Reading a nanobody interface on an HTH araC/xylS-type domain, one replacement at a time

The starting design is a nanobody, a small single-domain antibody, and the prediction does not settle on any one way for it to sit on its target. The binder's third loop, CDR3, is rich in bulky aromatic side chains with charged ones set among them, so it could offer a partner both greasy and electrostatic contacts. Which of these matter, and where, is what the variants below explore.

The target is an HTH araC/xylS-type domain-containing protein from Acidobacteriota, and the chain shown may be only one domain of it. Proteins of this family are typically transcription regulators that bind DNA through helix-turn-helix motifs. Every structure and every outcome described here comes from computation, not from an experiment, so whether any of these designs really binds is unknown.

Target sequence: MDPRVELVINYIRKNYNRKLTLAEMAETANLSRFRFSHLFKVHTGTSPERFLTGVRLEKAKHLLETEFLTVKEVMTRVGISDASYFSRRFKEANGVTPGKCRRVSQKQ
Starting nanobody: EVQLVESGGGLVQPGGSLRLSCAASGGTSGDNEMGWFRQAPGKEREFVAAINLNSGSTAYADSVKGRFTISADNSKNTAYLQMNSLKPEDTAVYYCAKERFFYFRDWGQGTLVTVSS

A model of the two together, with the target as the first chain:
Amino acid sequence: MDPRVELVINYIRKNYNRKLTLAEMAETANLSRFRFSHLFKVHTGTSPERFLTGVRLEKAKHLLETEFLTVKEVMTRVGISDASYFSRRFKEANGVTPGKCRRVSQKQ
Amino acid sequence: EVQLVESGGGLVQPGGSLRLSCAASGGTSGDNEMGWFRQAPGKEREFVAAINLNSGSTAYADSVKGRFTISADNSKNTAYLQMNSLKPEDTAVYYCAKERFFYFRDWGQGTLVTVSS
């Protein structure tokens, strides 16, 4: 793995819970946005934005399974502000809506 | 959990061709991409190719563009890597990978491809 790509992956995993732009990620790698996106895709097979979304959604699933939080609280913790976007992407990644995931996991 | 089984590796002469297969089982309906990575002796694993199972969009490493073609058969949950014009530099263990939560998380055991005269 290119060291610059690995640096940004670690940066995403530490900063996923706040606004994190393509520009900021590219600056972390000391590359233009275009060069960074290309390099990231070549080495990981996915875009930086999809990677960030994936990190957020995985953390969201974990929170829904282990904490007594509302869907809105989970969204805030993982840095996603748009509820329609969150529901759509979560279902795309996990096969069920966040609300259904919460009900099944937080039954106690 | 997703299980990935690679096949089709072997010994081939330079200029030859091989077709790798990766059969997937299990997983969630949210999985969008399958891909191939490779690891040559003493080197880091590197991306080779990926295909989006919904759109059919593909991506390739520069080193394989024009020589390798990735495809998928969703009815068989199988991705294929057609490798043409093989070079000694293509010698590696080839790993199938499947996306979960929008990045490659599930990995096969690997199949060895040796390109040697």
């Amino acid at each position: 793995m290119d060291p610059r790509v690995e640096l940004v992956i670690n940066y995403i995993r530490k900063n996923y819970n706040r606004k994190l732009t393509l520009a900021e990620m590219a600056e972390t790698a000391n590359l233009s946005r275009f060069r960074f996106s290309h390099l990231f895709k070549v080495h990981t097979g996915t875009s930086p934005e999809r990677f960030l979304t994936g990190v957020r959604l995985e953390k969201a699933k974990h929170l829904l399974e282990t904490e007594f939080l509302t869907v809105k609280e989970v969204m805030t913790r993982v840095g996603i502000s748009d509820a329609s976007y969150f529901s759509r992407r979560f279902k795309e990644a996990n096969g069920v809506t966040p609300g259904k995931c919460r009900r099944v996991s937080q039954k106690q | 959990e997703v299980q990935l089984v690679e096949s089709g590796g072997g010994l081939v002469q330079p200029g030859g061709s091989l077709r790798l297969s990766c059969a997937a089982s299990g997983g969630t309906s949210g999985d969008n991409e399958m891909g191939w990575f490779r690891q040559a002796p003493g080197k880091e694993r590197e991306f080779v190719a990926a295909i989006n199972l919904n759109s059919g969009s593909t991506a390739y490493a520069d080193s394989v563009k024009g020589r390798f073609t990735i495809s998928a058969d969703n009815s068989k949950n199988t991705a294929y890597l057609q490798m043409n014009s093989l070079k000694p530099e293509d010698t590696a263990v080839y790993y199938c990978a499947k996306e979960r939560f929008f990045y490659f998380r599930d990995w096969g055991q690997g199949t060895l491809v040796t390109v040697s005269s």

Residue numbers simply count along each chain as shown, which differs from the usual antibody numbering schemes. Each variant is made from the best design so far, which at first is the starting design.

What happens when phenylalanine 101, in the binder's CDR3, is changed to aspartate? The variant is predicted to bind worse than the starting design, which therefore stays the best design so far. The replacement trades a large aromatic ring for a small, negatively charged side chain. Neither the old nor the new residue is placed reliably against the target, so there are no contacts from which to explain the result.

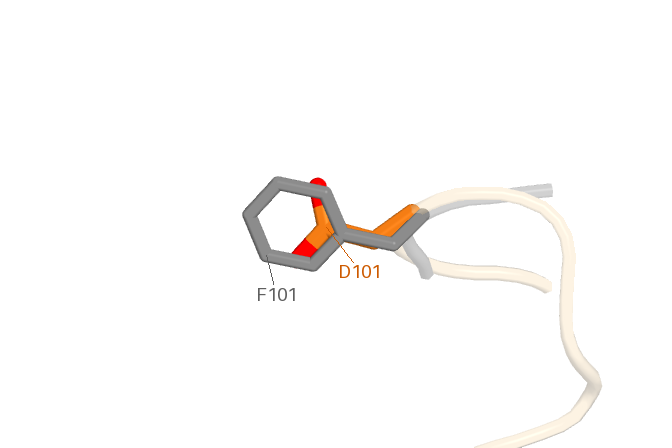
Close-up of phenylalanine 101 to aspartate, old side chain gray and new one orange, with the old binder laid onto the new pose and no target residue (blue elsewhere) close enough to be drawn. In every panel, a dashed line is a polar contact in that particular model; a bond that most other predictions lack is treated as absent in the text.

Two positions further along the same loop, what does tyrosine 103 to isoleucine do? It is predicted to stabilize the complex by a large margin, and it becomes the best design so far. There was no reliable placement for Tyr103 to compare with, but Ile103 now has one, lying against the target's Phe51 and Gly54. A plausible reading is that a purely hydrophobic side chain suits this greasy spot better than one carrying a polar hydroxyl.

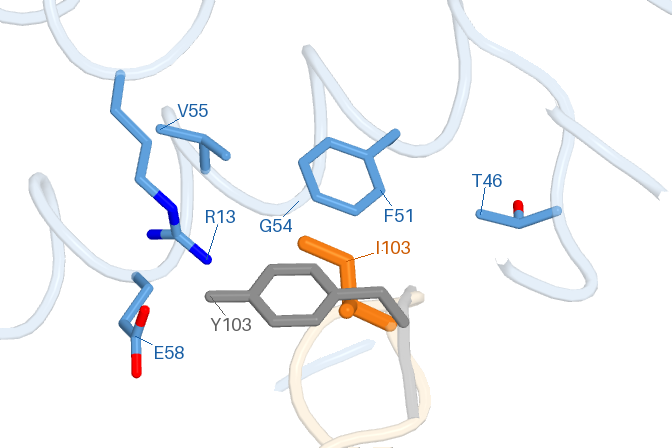
Close-up of tyrosine 103 to isoleucine, with target residues Arg13, Thr46, Phe51, Gly54, Val55 and Glu58.

With isoleucine 103 in place, how does the design respond to phenylalanine 102 becoming aspartate? The complex is predicted to be strongly destabilized, so the replacement is dropped. In the best design so far, Phe102 nestles among the target's Arg50, Thr53, Gly54, Leu57, Arg89, Glu92 and Ala93. With aspartate there, the prediction no longer gives a dependable placement. The likely reason is that a small charged side chain cannot replace the broad hydrophobic contact of the ring.

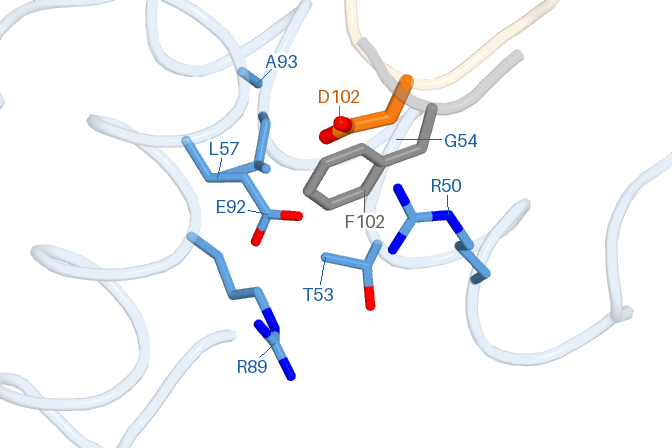
Close-up of phenylalanine 102 to aspartate, the variant laid onto the earlier design's pose, with target residues Arg50, Thr53, Gly54, Leu57, Arg89, Glu92 and Ala93.

Arginine 105 lies near the end of CDR3. What if it is replaced by serine? The variant is predicted to bind far worse, and the best design so far stands. Arg105 forms a salt bridge with the target's Glu58, although it also sits near Arg13, a target residue of the same charge. Ser105 has no reliable placement. Serine is short and uncharged, so it cannot make the salt bridge, which probably accounts for at least part of the loss.

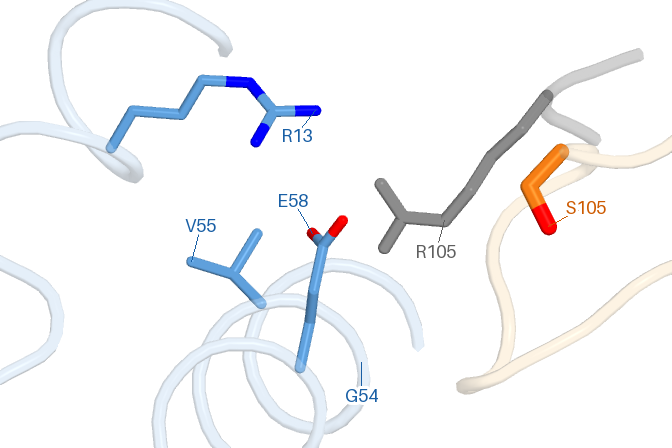
Close-up of arginine 105 to serine, with target residues Arg13, Gly54, Val55 and Glu58.

Would a somewhat larger polar side chain serve there, as in arginine 105 to asparagine? This too is predicted to destabilize the complex greatly, and it is not kept. The same salt bridge to the target's Glu58 is given up, and again the new residue is not confidently placed. Asparagine can form hydrogen bonds but carries no charge, which suggests that polarity alone is not enough here.

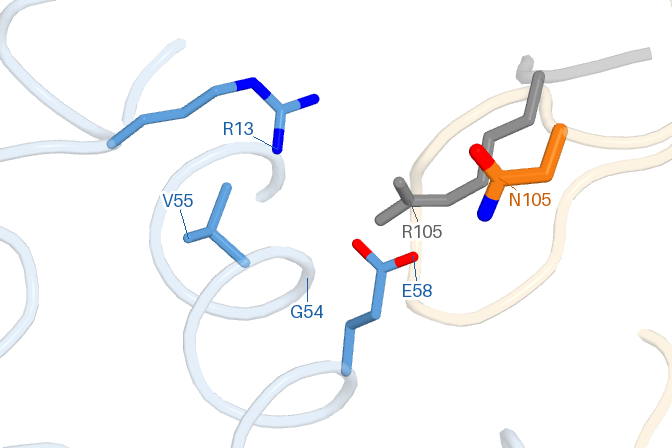
Close-up of arginine 105 to asparagine, with target residues Arg13, Gly54, Val55 and Glu58.

And if the charge is reversed, with arginine 105 to aspartate? Binding is again predicted to be far worse, and the best design so far is unchanged. An acid might have been expected to welcome the nearby Arg13 of the target, but it would also face Glu58, the partner that Arg105 had. No trustworthy placement emerges for Asp105. The inference that fits all the replacements tried here is that the positive charge opposite Glu58 matters more than relief from Arg13.

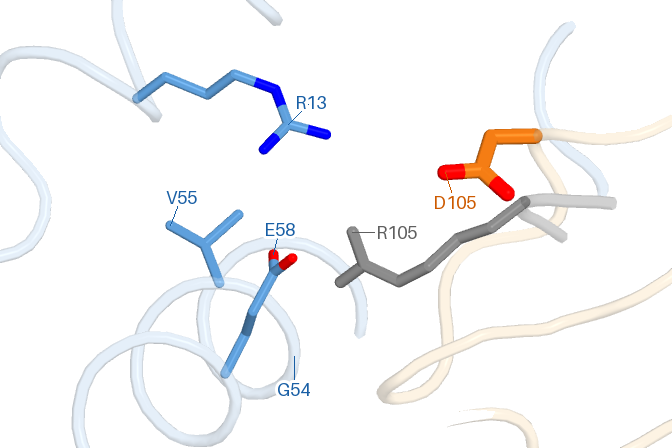
Close-up of arginine 105 to aspartate, with target residues Arg13, Gly54, Val55 and Glu58.

Back at position 101, what does phenylalanine 101 to tyrosine do, now that the loop has a predicted seat? The variant is predicted to bind worse, so phenylalanine stays. Phe101 lies against the target's Gly54, Leu57, Glu58, Lys61, Ala93 and Asn94. Tyr101 keeps nearly all of that contact and exchanges its packing against Asn94 for a hydrogen bond to the same residue. The added hydroxyl perhaps costs more in this largely nonpolar setting than its hydrogen bond returns.

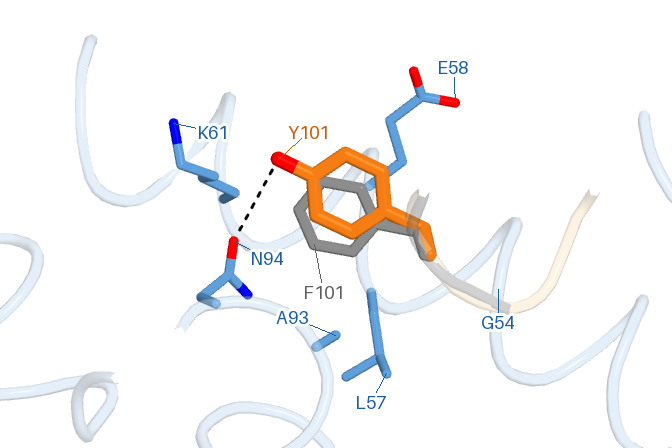
Close-up of phenylalanine 101 to tyrosine, with target residues Gly54, Leu57, Glu58, Lys61, Ala93 and Asn94.

Moving to the second loop, CDR2, what is the effect of serine 57 to arginine? The complex is predicted to be much more stable, and this variant becomes the best design so far, now carrying both isoleucine 103 and arginine 57. Yet neither Ser57 nor Arg57 holds a lasting contact with the target. The replacement swaps a small neutral side chain for a long, positively charged one, but the contacts do not show why that should help.

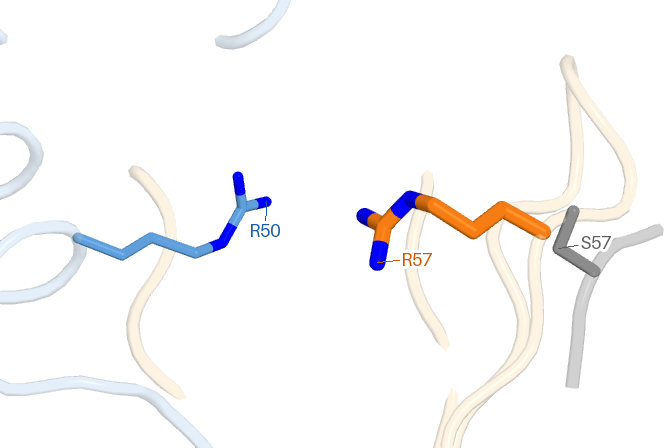
Close-up of serine 57 to arginine, with target residue Arg50.

Isoleucine and leucine are the same size and equally greasy, so does isoleucine 103 to leucine make a difference? It does: the variant is predicted to bind far worse, and isoleucine is retained. Both side chains rest on the target's Phe51, so the listed contacts do not explain the gap. The two differ in where they branch, and shape may therefore matter at this spot as well as hydrophobicity.

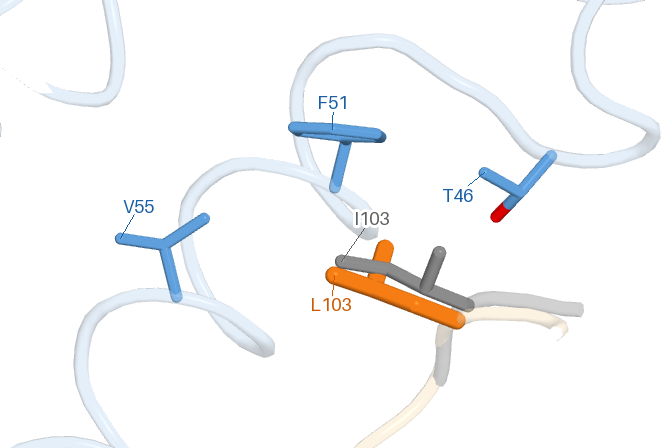
Close-up of isoleucine 103 to leucine, with target residues Thr46, Phe51 and Val55.

What if phenylalanine 101 gives up its ring for a polar amide, as glutamine? A large loss of stability is predicted, and the best design so far does not change. Phe101 spreads over the target's Gly54, Leu57, Glu58, Lys61, Ala93 and Asn94. Gln101 keeps only Glu58 and Ala93 as packing neighbors, adding a hydrogen bond to Asn94. As with tyrosine, that hydrogen bond does not appear to make up for what is lost, here including the contact with Leu57.

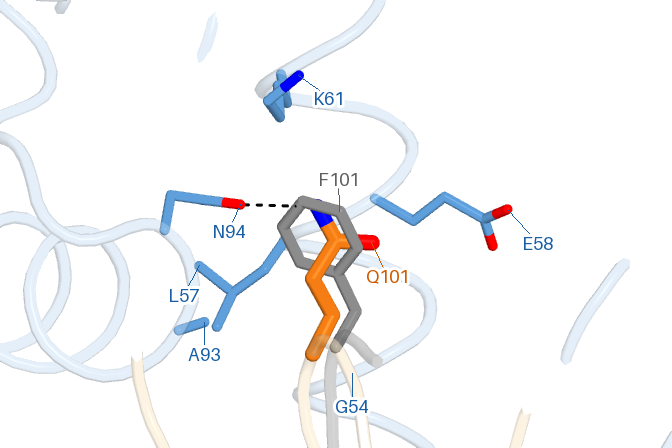
Close-up of phenylalanine 101 to glutamine, with target residues Gly54, Leu57, Glu58, Lys61, Ala93 and Asn94.

In the first loop, CDR1, how much does serine 29 to glutamine change? Almost nothing: the variant is predicted to bind about as well as the best design so far, which is kept. Ser29 only grazes the target's Ala93, Asn94 and Gly95, and Gln29 does no more than graze Asn94. With such light contact on either side of the replacement, a small effect is unsurprising.

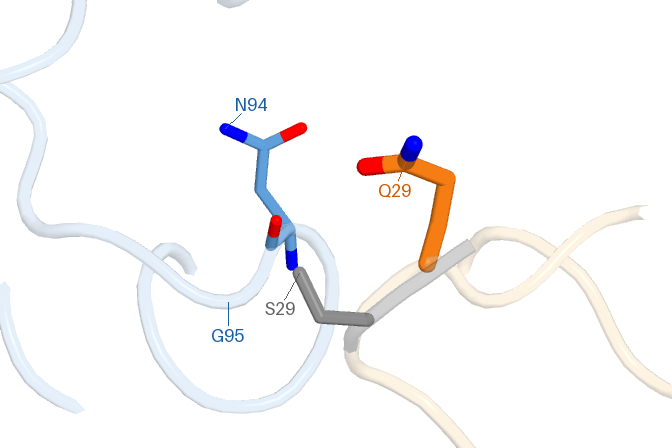
Close-up of serine 29 to glutamine, with target residues Asn94 and Gly95.

Can a flexible hydrophobic chain stand in for the ring, in phenylalanine 101 to methionine? The prediction is a much less stable complex, and phenylalanine remains. Its contacts with the target's Gly54, Leu57, Glu58, Lys61, Ala93 and Asn94 have no reliable counterpart, because Met101 is not placed with confidence. Methionine is hydrophobic too, so this result hints that the aromatic ring itself counts, which agrees with the smaller penalty predicted for tyrosine.

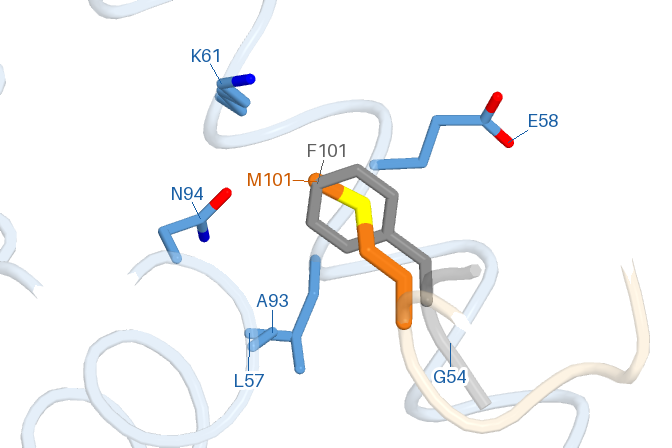
Close-up of phenylalanine 101 to methionine, with target residues Gly54, Leu57, Glu58, Lys61, Ala93 and Asn94.

Next to serine 29 sits a glycine with no side chain at all. What does glycine 30 to serine bring? The variant is predicted to bind worse and is set aside. Gly30 lightly brushes the target's Glu92, Ala93, Asn94 and Gly95, whereas Ser30 sits against Ala93 and Asn94 and forms a hydrogen bond to the backbone of Ala93. On paper that is more contact, so the contacts do not explain the decline. An added hydrogen bond is no guarantee of a better prediction.

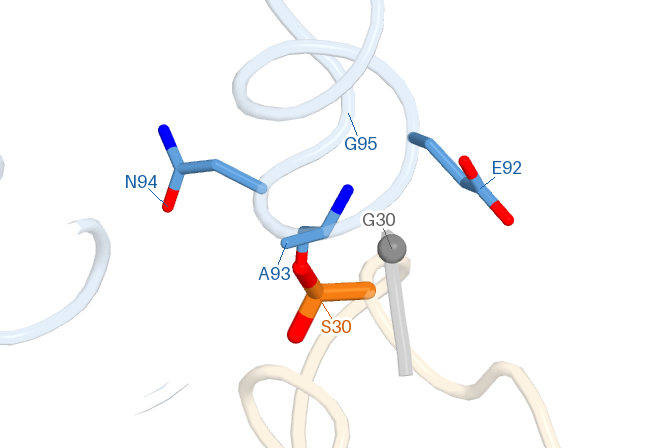
Close-up of glycine 30 to serine, with target residues Glu92, Ala93, Asn94 and Gly95.

At the start of CDR3, what follows from reversing a charge, glutamate 99 to arginine? The complex is predicted to be far less stable, and the best design so far holds its place. Glu99 forms a salt bridge with the target's Arg50; Arg99 instead makes a hydrogen bond to the backbone of the target's Thr44. The whole binder also shifts. Phe47 comes to rest on Lys41, Asn54 forms a hydrogen bond to the backbone of Glu92, and Ser55 forms one to Glu92. In exchange, Phe37 leaves Thr44, Glu44 loses its hydrogen bond to the backbone of Met1, and Phe101 leaves Leu57. A likely cause is that the new positive charge would repel Arg50 where the old negative one attracted it.

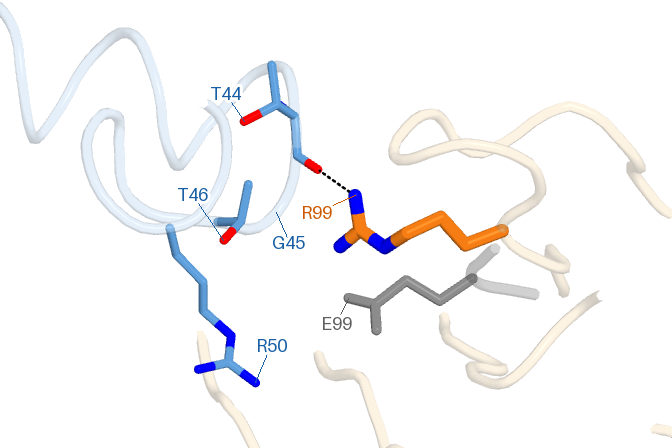
Close-up of glutamate 99 to arginine, with target residues Thr44, Gly45, Thr46 and Arg50.

How much of the work at position 102 is done by the ring, if phenylalanine 102 is cut back to alanine? The variant is predicted to bind far worse, and it is not carried forward. Phe102 touches the target's Arg50, Thr53, Gly54, Leu57, Arg89, Glu92 and Ala93, while Ala102 has no dependable placement. Alanine is uncharged and nonpolar, so the loss seems to stem from missing bulk, not only from the unwelcome charge that aspartate brought.

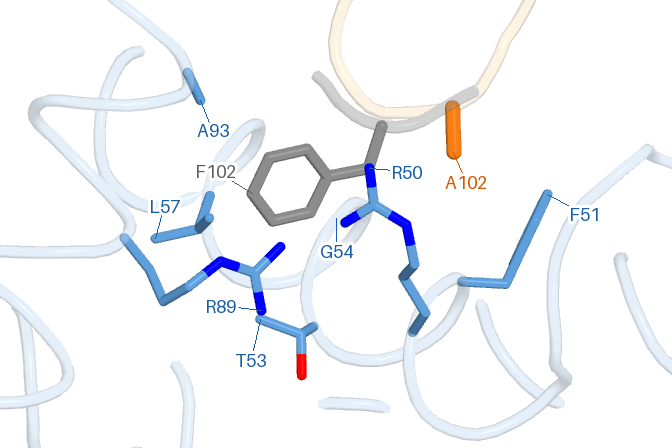
Close-up of phenylalanine 102 to alanine, with target residues Arg50, Phe51, Thr53, Gly54, Leu57, Arg89 and Ala93.

In CDR1 again, what does glutamate 33 to tyrosine do? It is predicted to stabilize the complex, a plain gain though not one of the largest, and it becomes the best design so far, joining isoleucine 103 and arginine 57. Both Glu33 and Tyr33 make only glancing contact with the target's Arg50. Elsewhere, the binder's Asp31 now rests against the target's Glu92. That is a modest change between two acidic residues, and it does not clearly explain the improvement.

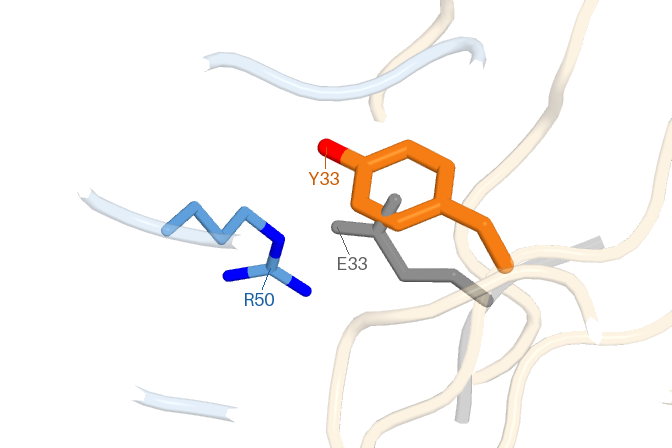
Close-up of glutamate 33 to tyrosine, with target residue Arg50.

If less bulk fails at position 102, what about more, with phenylalanine 102 to tryptophan? The prediction is again a strongly destabilized complex, and phenylalanine keeps its place. Trp102 still reaches the target's Arg50, Thr53, Leu57, Arg89, Glu92 and Ala93 but no longer Gly54, which Phe101 now lies against. Most contacts survive, so they explain the size of the loss poorly. One reading is that the space is matched to phenylalanine and the larger side chain fits less comfortably.

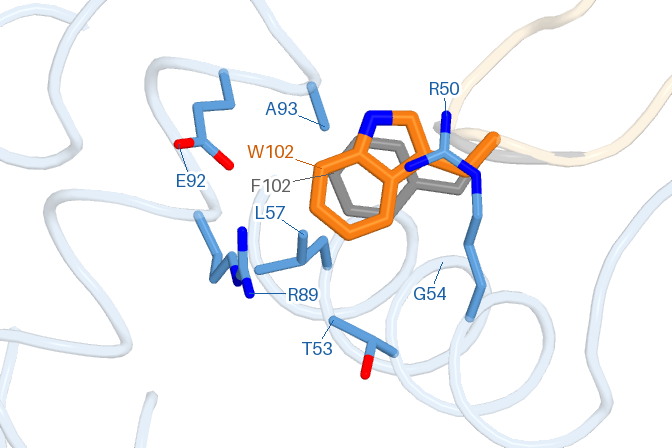
Close-up of phenylalanine 102 to tryptophan, with target residues Arg50, Thr53, Gly54, Leu57, Arg89, Glu92 and Ala93.

Finally, does a large aromatic side chain help in CDR1, with glycine 30 to tyrosine? The variant is predicted to bind about equally well, so the best design so far is left as it is. Gly30 only skims the target's Glu92, Ala93, Asn94 and Gly95, while Tyr30 lies firmly against Asn94 and Gly95. At the same time, the backbone hydrogen bond between the binder's Asp31 and the target's Glu92 disappears. The gain and the loss may roughly cancel.

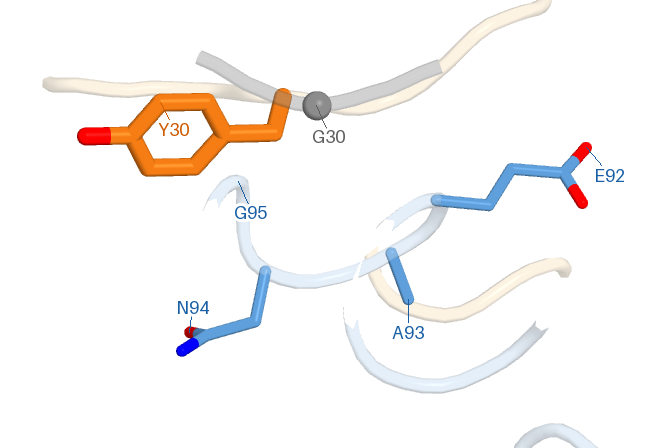
Close-up of glycine 30 to tyrosine, with target residues Glu92, Ala93, Asn94 and Gly95.

The overall best design is therefore the starting nanobody with tyrosine 103 to isoleucine, serine 57 to arginine and glutamate 33 to tyrosine. It is predicted to bind far better than the starting design, and its placement on the target is now predicted with confidence.

Final nanobody: EVQLVESGGGLVQPGGSLRLSCAASGGTSGDNYMGWFRQAPGKEREFVAAINLNSGRTAYADSVKGRFTISADNSKNTAYLQMNSLKPEDTAVYYCAKERFFIFRDWGQGTLVTVSS

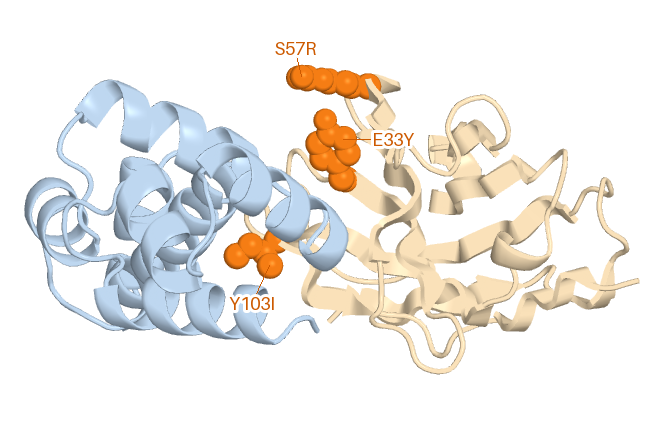
The whole final complex, target pale blue and binder pale orange, with the side chains that differ from the starting design shown as orange spheres.

What, then, does this target want from a binder? The predictions favor a CDR3 that sets aromatic and hydrophobic side chains against the helical surface around Phe51, Gly54, Leu57 and Ala93, with charged side chains placed to meet the target's own charges. Position 102 calls for phenylalanine: aspartate, alanine and tryptophan are all predicted to be far worse. Position 101 also favors phenylalanine, with tyrosine the mildest loss among the replacements tried once the loop had a predicted seat. Position 103 favors isoleucine over both tyrosine and leucine, so shape seems to matter along with greasiness.

Charge needs the same care. Position 105 wants arginine to pair with the target's Glu58, and neither neutral polar side chains nor an acid replace it in the predictions. Position 99 appears to want an acid facing Arg50, although arginine is the only alternative tried.

Outside CDR3 the lessons are looser. Arginine at position 57 and tyrosine at position 33 are predicted to help, for reasons the contacts leave open. Position 29 tolerates glutamine; position 30 tolerates tyrosine, but serine is predicted to be worse. The framework also takes part, with Phe37, Glu44, Arg45 and Phe47 touching the stretch from His43 to Gly45 or its neighbors Met1, Asp2 and Val42. None of these was varied, nor was Phe104, which rests on Gly45, so their importance is untested.

What the predictions advise against is shrinking or charging the side chain at position 102, removing the ring at position 101, and losing or reversing the charges at positions 99 and 105. They also caution against counting a new hydrogen bond as a gain in itself, since several variants here acquire one and are still predicted to bind worse.